# A helical minibinder against glutathione peroxidase

## The starting interface

The starting design was a 74-residue minibinder that rested its first two helices and the loop preceding them against surface loops of glutathione peroxidase.

Target sequence: MPIKILFNHFSFCYFVINKGSAIGTINWIIMKYLFIAMLSLFGFTKTKAQAKSIHSFKVEALDGSTIDFSKFKGKKILVVNTASECGFTPQYADLEKLYETYKDKLVVVGFPANNFGGQEPGSNHEISTFCQRNYGVQFPMAAKISVKGDNIAPIYKFLTDKKENGVKNTKILWNFTKILLDEQGHVVDSFISTTNPMSESITKYLK

Starting binder sequence: DKYFWDNAFVESSDILIDKLGIKDEKAKEEARTITLEKTPEVKENVSDEEVKDKEVRNEVKKEIRKKTLEELKQ

Folding the sequences together gives this model.
Amino acid sequence: MPIKILFNHFSFCYFVINKGSAIGTINWIIMKYLFIAMLSLFGFTKTKAQAKSIHSFKVEALDGSTIDFSKFKGKKILVVNTASECGFTPQYADLEKLYETYKDKLVVVGFPANNFGGQEPGSNHEISTFCQRNYGVQFPMAAKISVKGDNIAPIYKFLTDKKENGVKNTKILWNFTKILLDEQGHVVDSFISTTNPMSESITKYLK
Amino acid sequence: DKYFWDNAFVESSDILIDKLGIKDEKAKEEARTITLEKTPEVKENVSDEEVKDKEVRNEVKKEIRKKTLEELKQ
Repeated sequence: MPIKILFNHFSFCYFVINKGSAIGTINWIIMKYLFIAMLSLFGFTKTKAQAKSIHSFKVEALDGSTIDFSKFKGKKILVVNTASECGFTPQYADLEKLYETYKDKLVVVGFPANNFGGQEPGSNHEISTFCQRNYGVQFPMAAKISVKGDNIAPIYKFLTDKKENGVKNTKILWNFTKILLDEQGHVVDSFISTTNPMSESITKYLK
Repeated sequence: DKYFWDNAFVESSDILIDKLGIKDEKAKEEARTITLEKTPEVKENVSDEEVKDKEVRNEVKKEIRKKTLEELKQ
């Protein structure tokens, strides 16, 4: 049995006898690895960095404690930049209602910010007192941050920049802009200042 | 008075939505988004003292609607 029996025991002989063919095969293998190396050079075959989840963030709360977003896994998250001296400030009541109504499915997190019209000028203590006395806010409130510009807080850079969140760019245009995240902490949707927290545009995600 | 700009945005978007006969909720949100984008641009050109004048306040709201309409036509 000439060639067939040689194949198992004589893989060496096949290799030696067909050196011209083996050289052609080696060139094909080299071309394959050059192609793979070219793909790796462009990062095509590298493990892509997963878009960050909001769950990787920790922020200072108004009371000086830590809000650890990893504790909100399995719930949707509505993030809202807030102000105490805005025409939309009464939305705190509807944010609280939303939070209480959907507490099993949703966490609301407020971020006081003075980026729009100077409408959040107070200290964190003054903001905390305002939220408690006027609206009885029970959802987490972060310490005051910047939500735009060169001093944008890292969590808002994530929320607003598609390169960070992997989903969409969002402009924070005014106070009470809402950004919705899913149960895995990924950006889903955003809502401008005039969208009431209890509107169907938001609550449809919670039914 | 301190809420003039908040109210100017809301009024301007409501007037445009009504005038243009926009009924689709997604299209309404687009008009509101553009109006909100143009409101700060107009605000930068007017002082807080100037907006105490009723005639100036009316002209500011008209300018917001004009800029919004120009963007919507693109």

In the binder's opening loop, Tyr3 lay against target Cys86 and Gly87. On helix 1, Asp6 hydrogen-bonded to target Gln119, Trp174 and the backbone of Gly87, while Phe9 and Val10 covered target Phe88, with Phe9 also reaching Thr194. On helix 2, Arg32 leaned on target Ile192, Leu36 met target Leu173 and Trp174, and Glu37 touched Leu173 and formed a salt bridge with target Lys171.

All structures and binding changes were computed, and none was confirmed by measurement. Each variant was made from the parent sequence, meaning the best design up to that point, and its replacements were carried forward only where stated.

## Helix 2 and the opening loop

Replacing glutamate 29 with tyrosine pushed predicted binding sharply downward. Glu29 had only grazed target Ile192, and the variant could not be placed on the target with confidence. A bulky ring may have fitted poorly at this edge, though so faint an original contact did not explain the size of the loss.

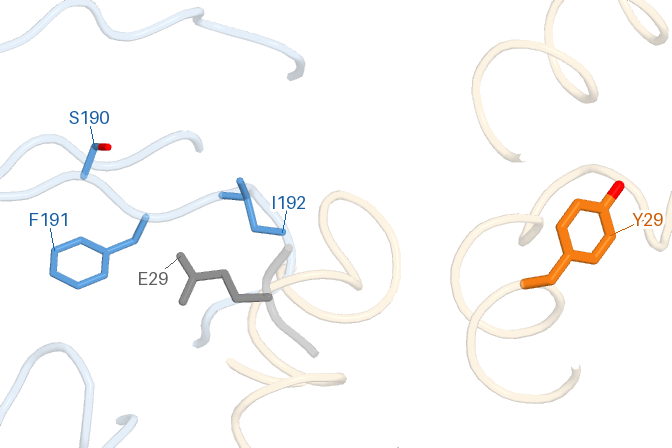
Glutamate 29 to tyrosine, overlaid on the parent's pose, with the old side chain gray, the new one orange, and target Ser190, Phe191 and Ile192 blue. Dashes in these pictures mark polar contacts in a single prediction; the text counts only contacts that most of the models share.

The variant carrying tyrosine 3 to isoleucine roughly matched the parent sequence in predicted binding. Isoleucine covered target Cys86 and Gly87 as tyrosine had, and binder Lys2 gained a salt bridge to target Glu85 and a backbone hydrogen bond to Gln119. The ring seemed dispensable, but the new contacts brought no net advantage, and Tyr3 stayed.

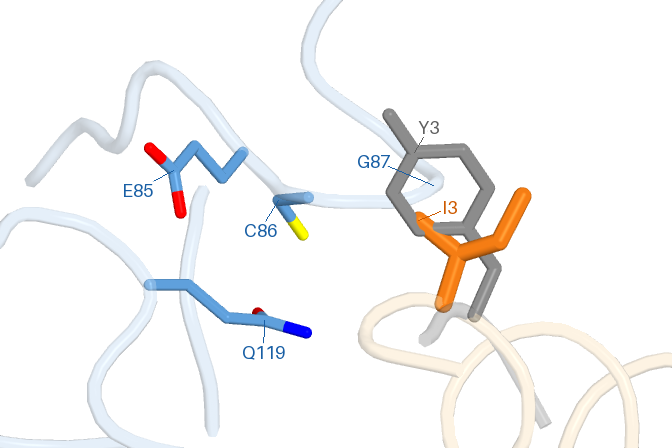
Tyrosine 3 to isoleucine, beside target Glu85, Cys86, Gly87 and Gln119.

Together, tyrosine 3 to tryptophan, threonine 33 to proline and glutamate 37 to lysine produced far looser modelled binding than the parent sequence. No reliable pose emerged. Proline could have distorted helix 2, and lysine put a positive charge where Glu37 had paired with target Lys171, but neither effect was tested alone.

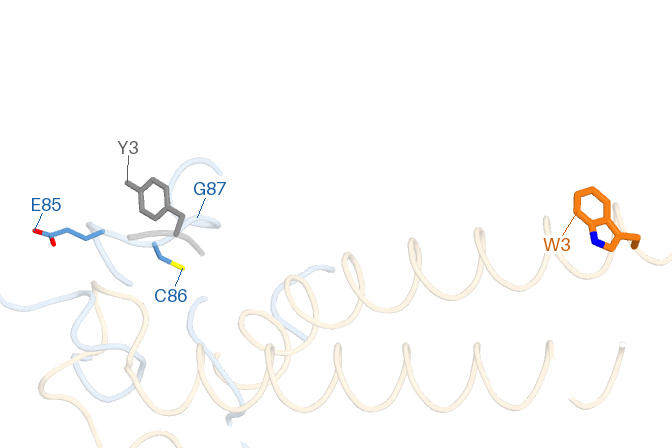
Tyrosine 3 to tryptophan, overlaid on the parent's pose near target Glu85, Cys86 and Gly87.

With proline 40 changed to leucine, the binder was predicted to grip the target better. Pro40 had made no lasting contact, whereas leucine settled against target Leu173 and Trp174, extending the hydrophobic patch begun by binder Leu36. Binder Glu29 also gained a hydrogen bond to target Thr195. The added nonpolar contact probably helped, as may the removal of a proline from the helix. Leu40 was carried forward.

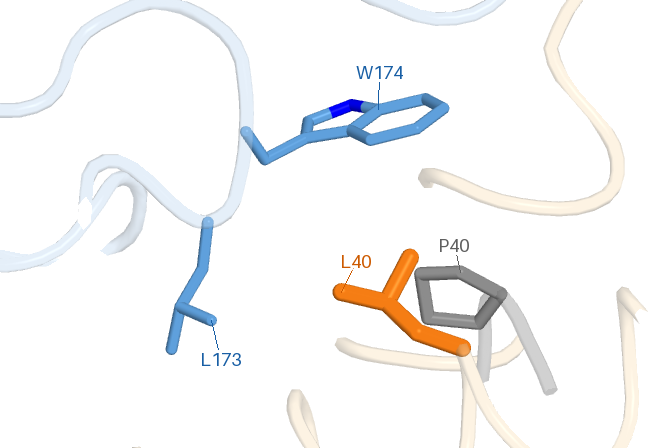
Proline 40 to leucine, beside target Leu173 and Trp174.

## Helix 1 and its surroundings

Changing tyrosine 3 to phenylalanine, phenylalanine 9 to glutamine and leucine 36 to arginine drove computed binding far down. The variant had no dependable placement. Phe9 had rested on target Phe88 and Thr194, and Leu36 on target Leu173 and Trp174. Polar replacements plausibly suited these largely nonpolar surfaces poorly, although the individual effects could not be separated.

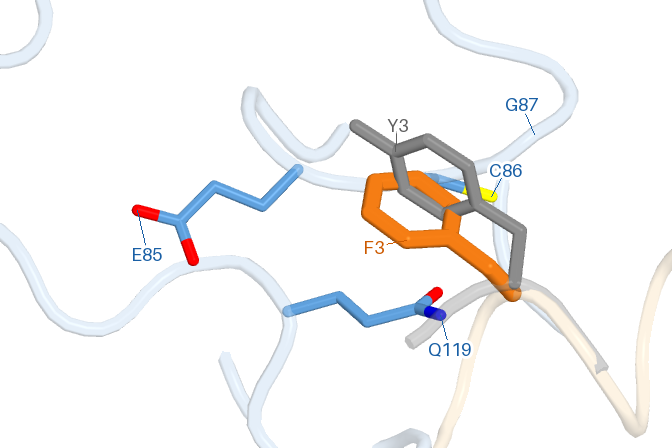
Tyrosine 3 to phenylalanine, overlaid on the parent's pose near target Glu85, Cys86, Gly87 and Gln119.

A variant combining lysine 2 to histidine, aspartate 6 to leucine and glutamate 37 to methionine fell far short of the parent sequence in predicted binding. Its position on the target was uncertain. In the parent, Lys2 had only brushed target Gln119, and Glu37 had lain against target Leu173. Leucine could not supply the side-chain hydrogen bonds of Asp6, making that replacement a likely but unproven cause.

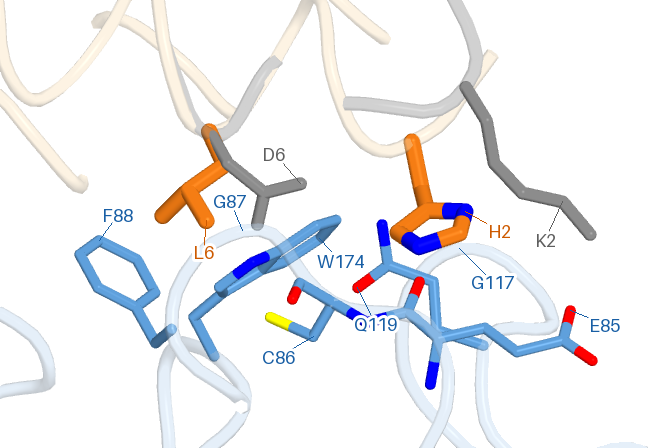
Aspartate 6 to leucine and lysine 2 to histidine, overlaid on the parent's pose near target Glu85, Gly87, Gln119 and Trp174.

Aspartate 6 to tryptophan, on its own, produced much looser predicted binding than the parent sequence. Again there was no trustworthy pose. The site among target Gly87, Gln119 and Trp174 apparently needed a hydrogen-bond acceptor, lacked room for a large ring, or both.

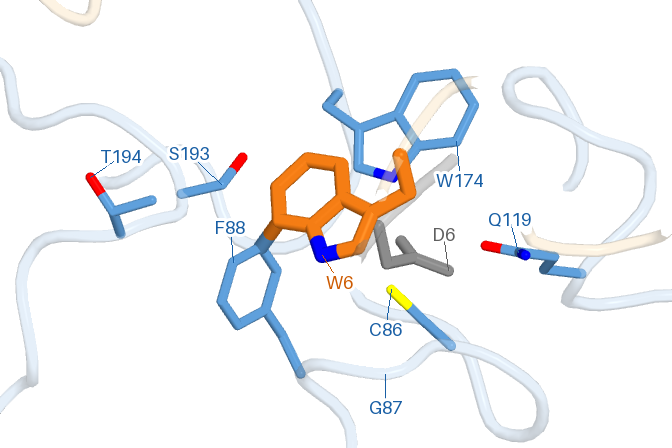
Aspartate 6 to tryptophan, with target Gly87, Phe88, Gln119 and Trp174.

With aspartate 6 changed to glutamate, the modelled grip on the target improved. Glutamate kept the hydrogen bonds to target Gln119 and Trp174 and gave up the one to the Gly87 backbone. It also lay against Cys86 and Phe88, in addition to Gly87 and Trp174. The extra methylene seemed to fill the site better while preserving the carboxylate. Glu6 joined Leu40 in the parent sequence.

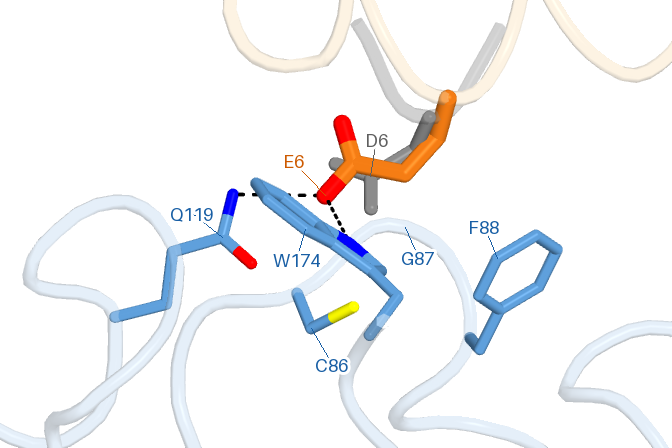
Aspartate 6 to glutamate, among target Cys86, Gly87, Phe88, Gln119 and Trp174.

## Around target Ile192 and across both helices

Glutamate 29 to glutamine left predicted binding basically where it was. The amide kept the contact with target Ile192 and the hydrogen bond to Thr195, but lost the bond to the Ile192 backbone. A negative charge therefore appeared unnecessary here. The parent sequence was unchanged.

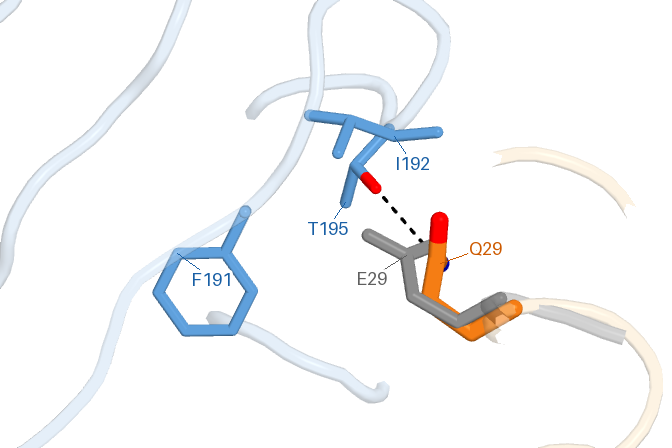
Glutamate 29 to glutamine, beside target Phe191, Ile192 and Thr195.

The binder carrying phenylalanine 9 to leucine, arginine 32 to proline and glutamate 37 to aspartate greatly underperformed the parent sequence in computed binding. No convincing complex was found. Arg32 had only skimmed target Ile192 and Thr194, but proline there could have disrupted the helix. The other replacements shortened side chains that had reached target Phe88 and Lys171, so any of the three might have contributed.

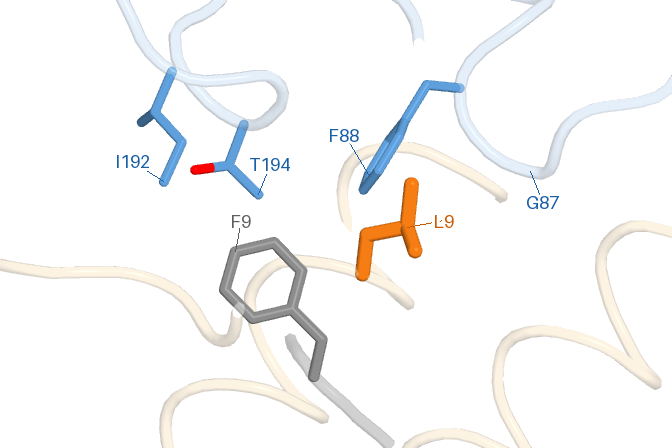
Phenylalanine 9 to leucine, overlaid on the parent's pose near target Gly87, Phe88, Ile192 and Thr194.

Compared with the parent sequence, threonine 33 to aspartate gave far looser predicted binding. Threonine had lightly touched target Leu173 and Ile192, and aspartate pressed against Ile192. Binder Glu37 lost its contact with Leu173, while binder Glu29 gained a hydrogen bond to target Ser201. The cost of placing a charge against a hydrophobic surface probably outweighed that new bond.

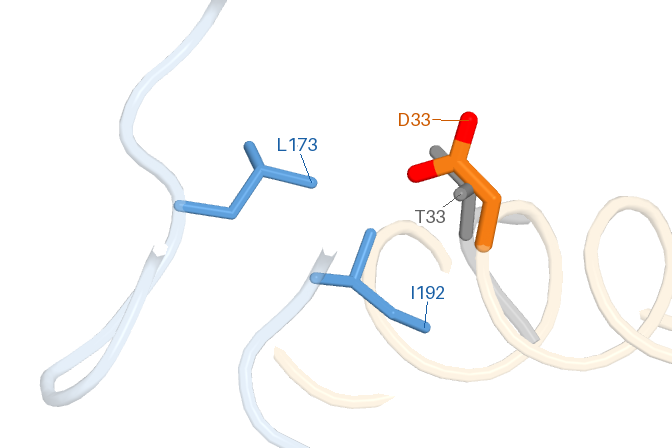
Threonine 33 to aspartate, beside target Leu173 and Ile192.

With glutamate 6 to methionine, glutamate 29 to lysine and glutamate 37 to tryptophan, the binder was expected to grip far worse. It could not be positioned reliably. The lost carboxylates had bonded, respectively, to target Gln119 and Trp174, to Ile192 and Thr195, and to Lys171. Removing them together likely stripped away too much polar anchoring.

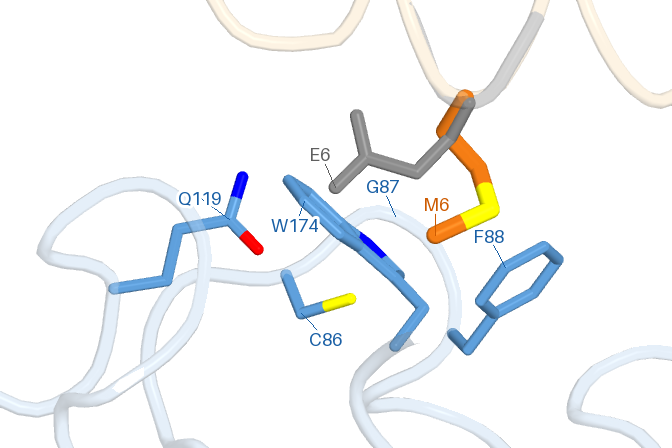
Glutamate 6 to methionine, overlaid on the parent's pose near target Cys86, Phe88, Gln119 and Trp174.

Changing glutamate 29 to glutamine, arginine 32 to glutamate and glutamate 55 to lysine pushed predicted binding upward. Gln29 hydrogen-bonded to the backbone of target Ser190 in place of Ile192 and Thr195. Glu32 formed a hydrogen bond to target Thr194, which arginine had scarcely reached. Position 55, on helix 4, made no persistent contact before or after. Since Gln29 alone had been neutral, Glu32 was a plausible contributor, but this variant did not isolate it. All three replacements were carried forward.

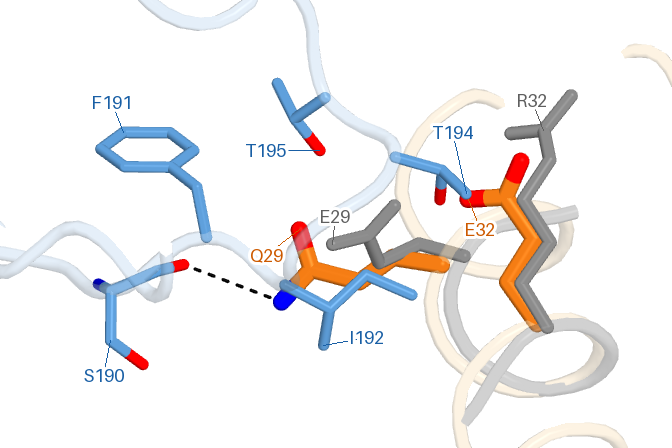
Glutamate 29 to glutamine and arginine 32 to glutamate, beside target Ser190, Ile192, Thr194 and Thr195.

The variant carrying glutamate 32 to leucine trailed far behind the parent sequence in modelled binding. Leucine lay against target Ile192 instead of bonding to Thr194, and binder Gln29 lost its bond to target Ser190. Nonpolar contact apparently could not make up for those hydrogen bonds.

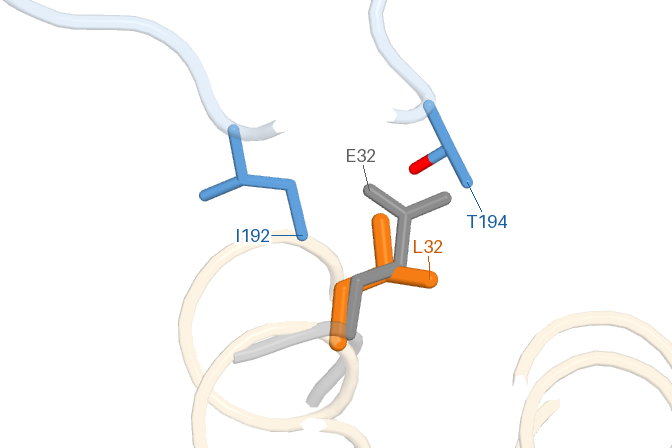
Glutamate 32 to leucine, beside target Ile192 and Thr194.

Glutamate 32 to arginine, threonine 33 to isoleucine and arginine 65 to lysine together produced looser predicted binding than the parent sequence. Arg32 and Ile33 both rested on target Ile192, while position 65 had no stable target contact with either side chain. The hydrogen bonds to target Thr194 and Ser190 disappeared again, consistent with a role for Glu32, although the other replacements may also have mattered.

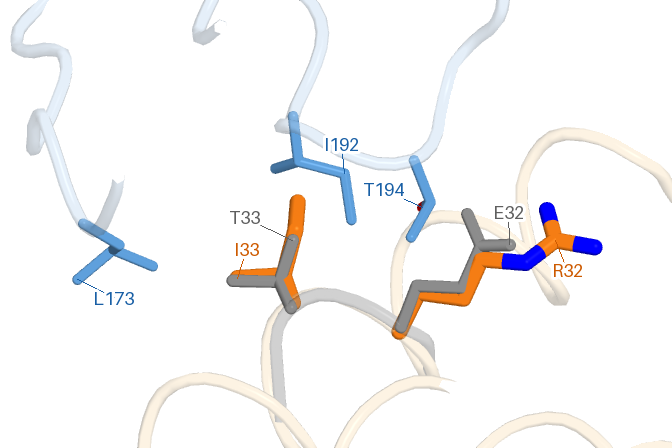
Glutamate 32 to arginine and threonine 33 to isoleucine, beside target Leu173, Ile192 and Thr194.

## The whole interface

The best design carried aspartate 6 to glutamate, glutamate 29 to glutamine, arginine 32 to glutamate, proline 40 to leucine and glutamate 55 to lysine. It was predicted to bind far better than the starting design, and its interface was modelled with confidence.

Final binder sequence: DKYFWENAFVESSDILIDKLGIKDEKAKQEAETITLEKTLEVKENVSDEEVKDKKVRNEVKKEIRKKTLEELKQ

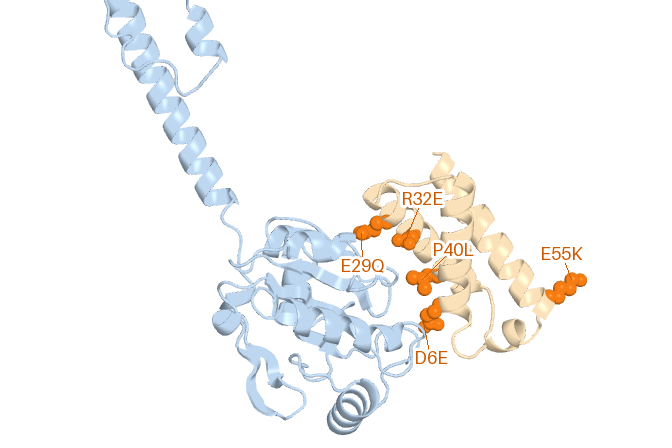
The final complex, with the target pale blue, the binder pale orange and the side chains that differed from the start as orange spheres.

The predictions favored a carboxylate at binder position 6, glutamate over aspartate, bonded to target Gln119 and Trp174. Around it they favored hydrophobic cover, with Leu40 on target Leu173 and Trp174. Binder Phe9 and Val10 on target Phe88, binder Leu36 on target Leu173, and the salt bridge from Glu37 to target Lys171 were retained, though never tested singly. Position 3 accepted tyrosine or isoleucine.

Near target Ile192, the predictions favored hydrogen bonds over added nonpolar contact, with binder Glu32 reaching target Thr194 and binder Gln29 reaching target Ser190. They disfavored tryptophan at binder position 6, tyrosine at 29, leucine at 32 and aspartate at 33. On the weaker evidence of combined replacements, they also argued against prolines within helix 2 and polar side chains at 9 and 36.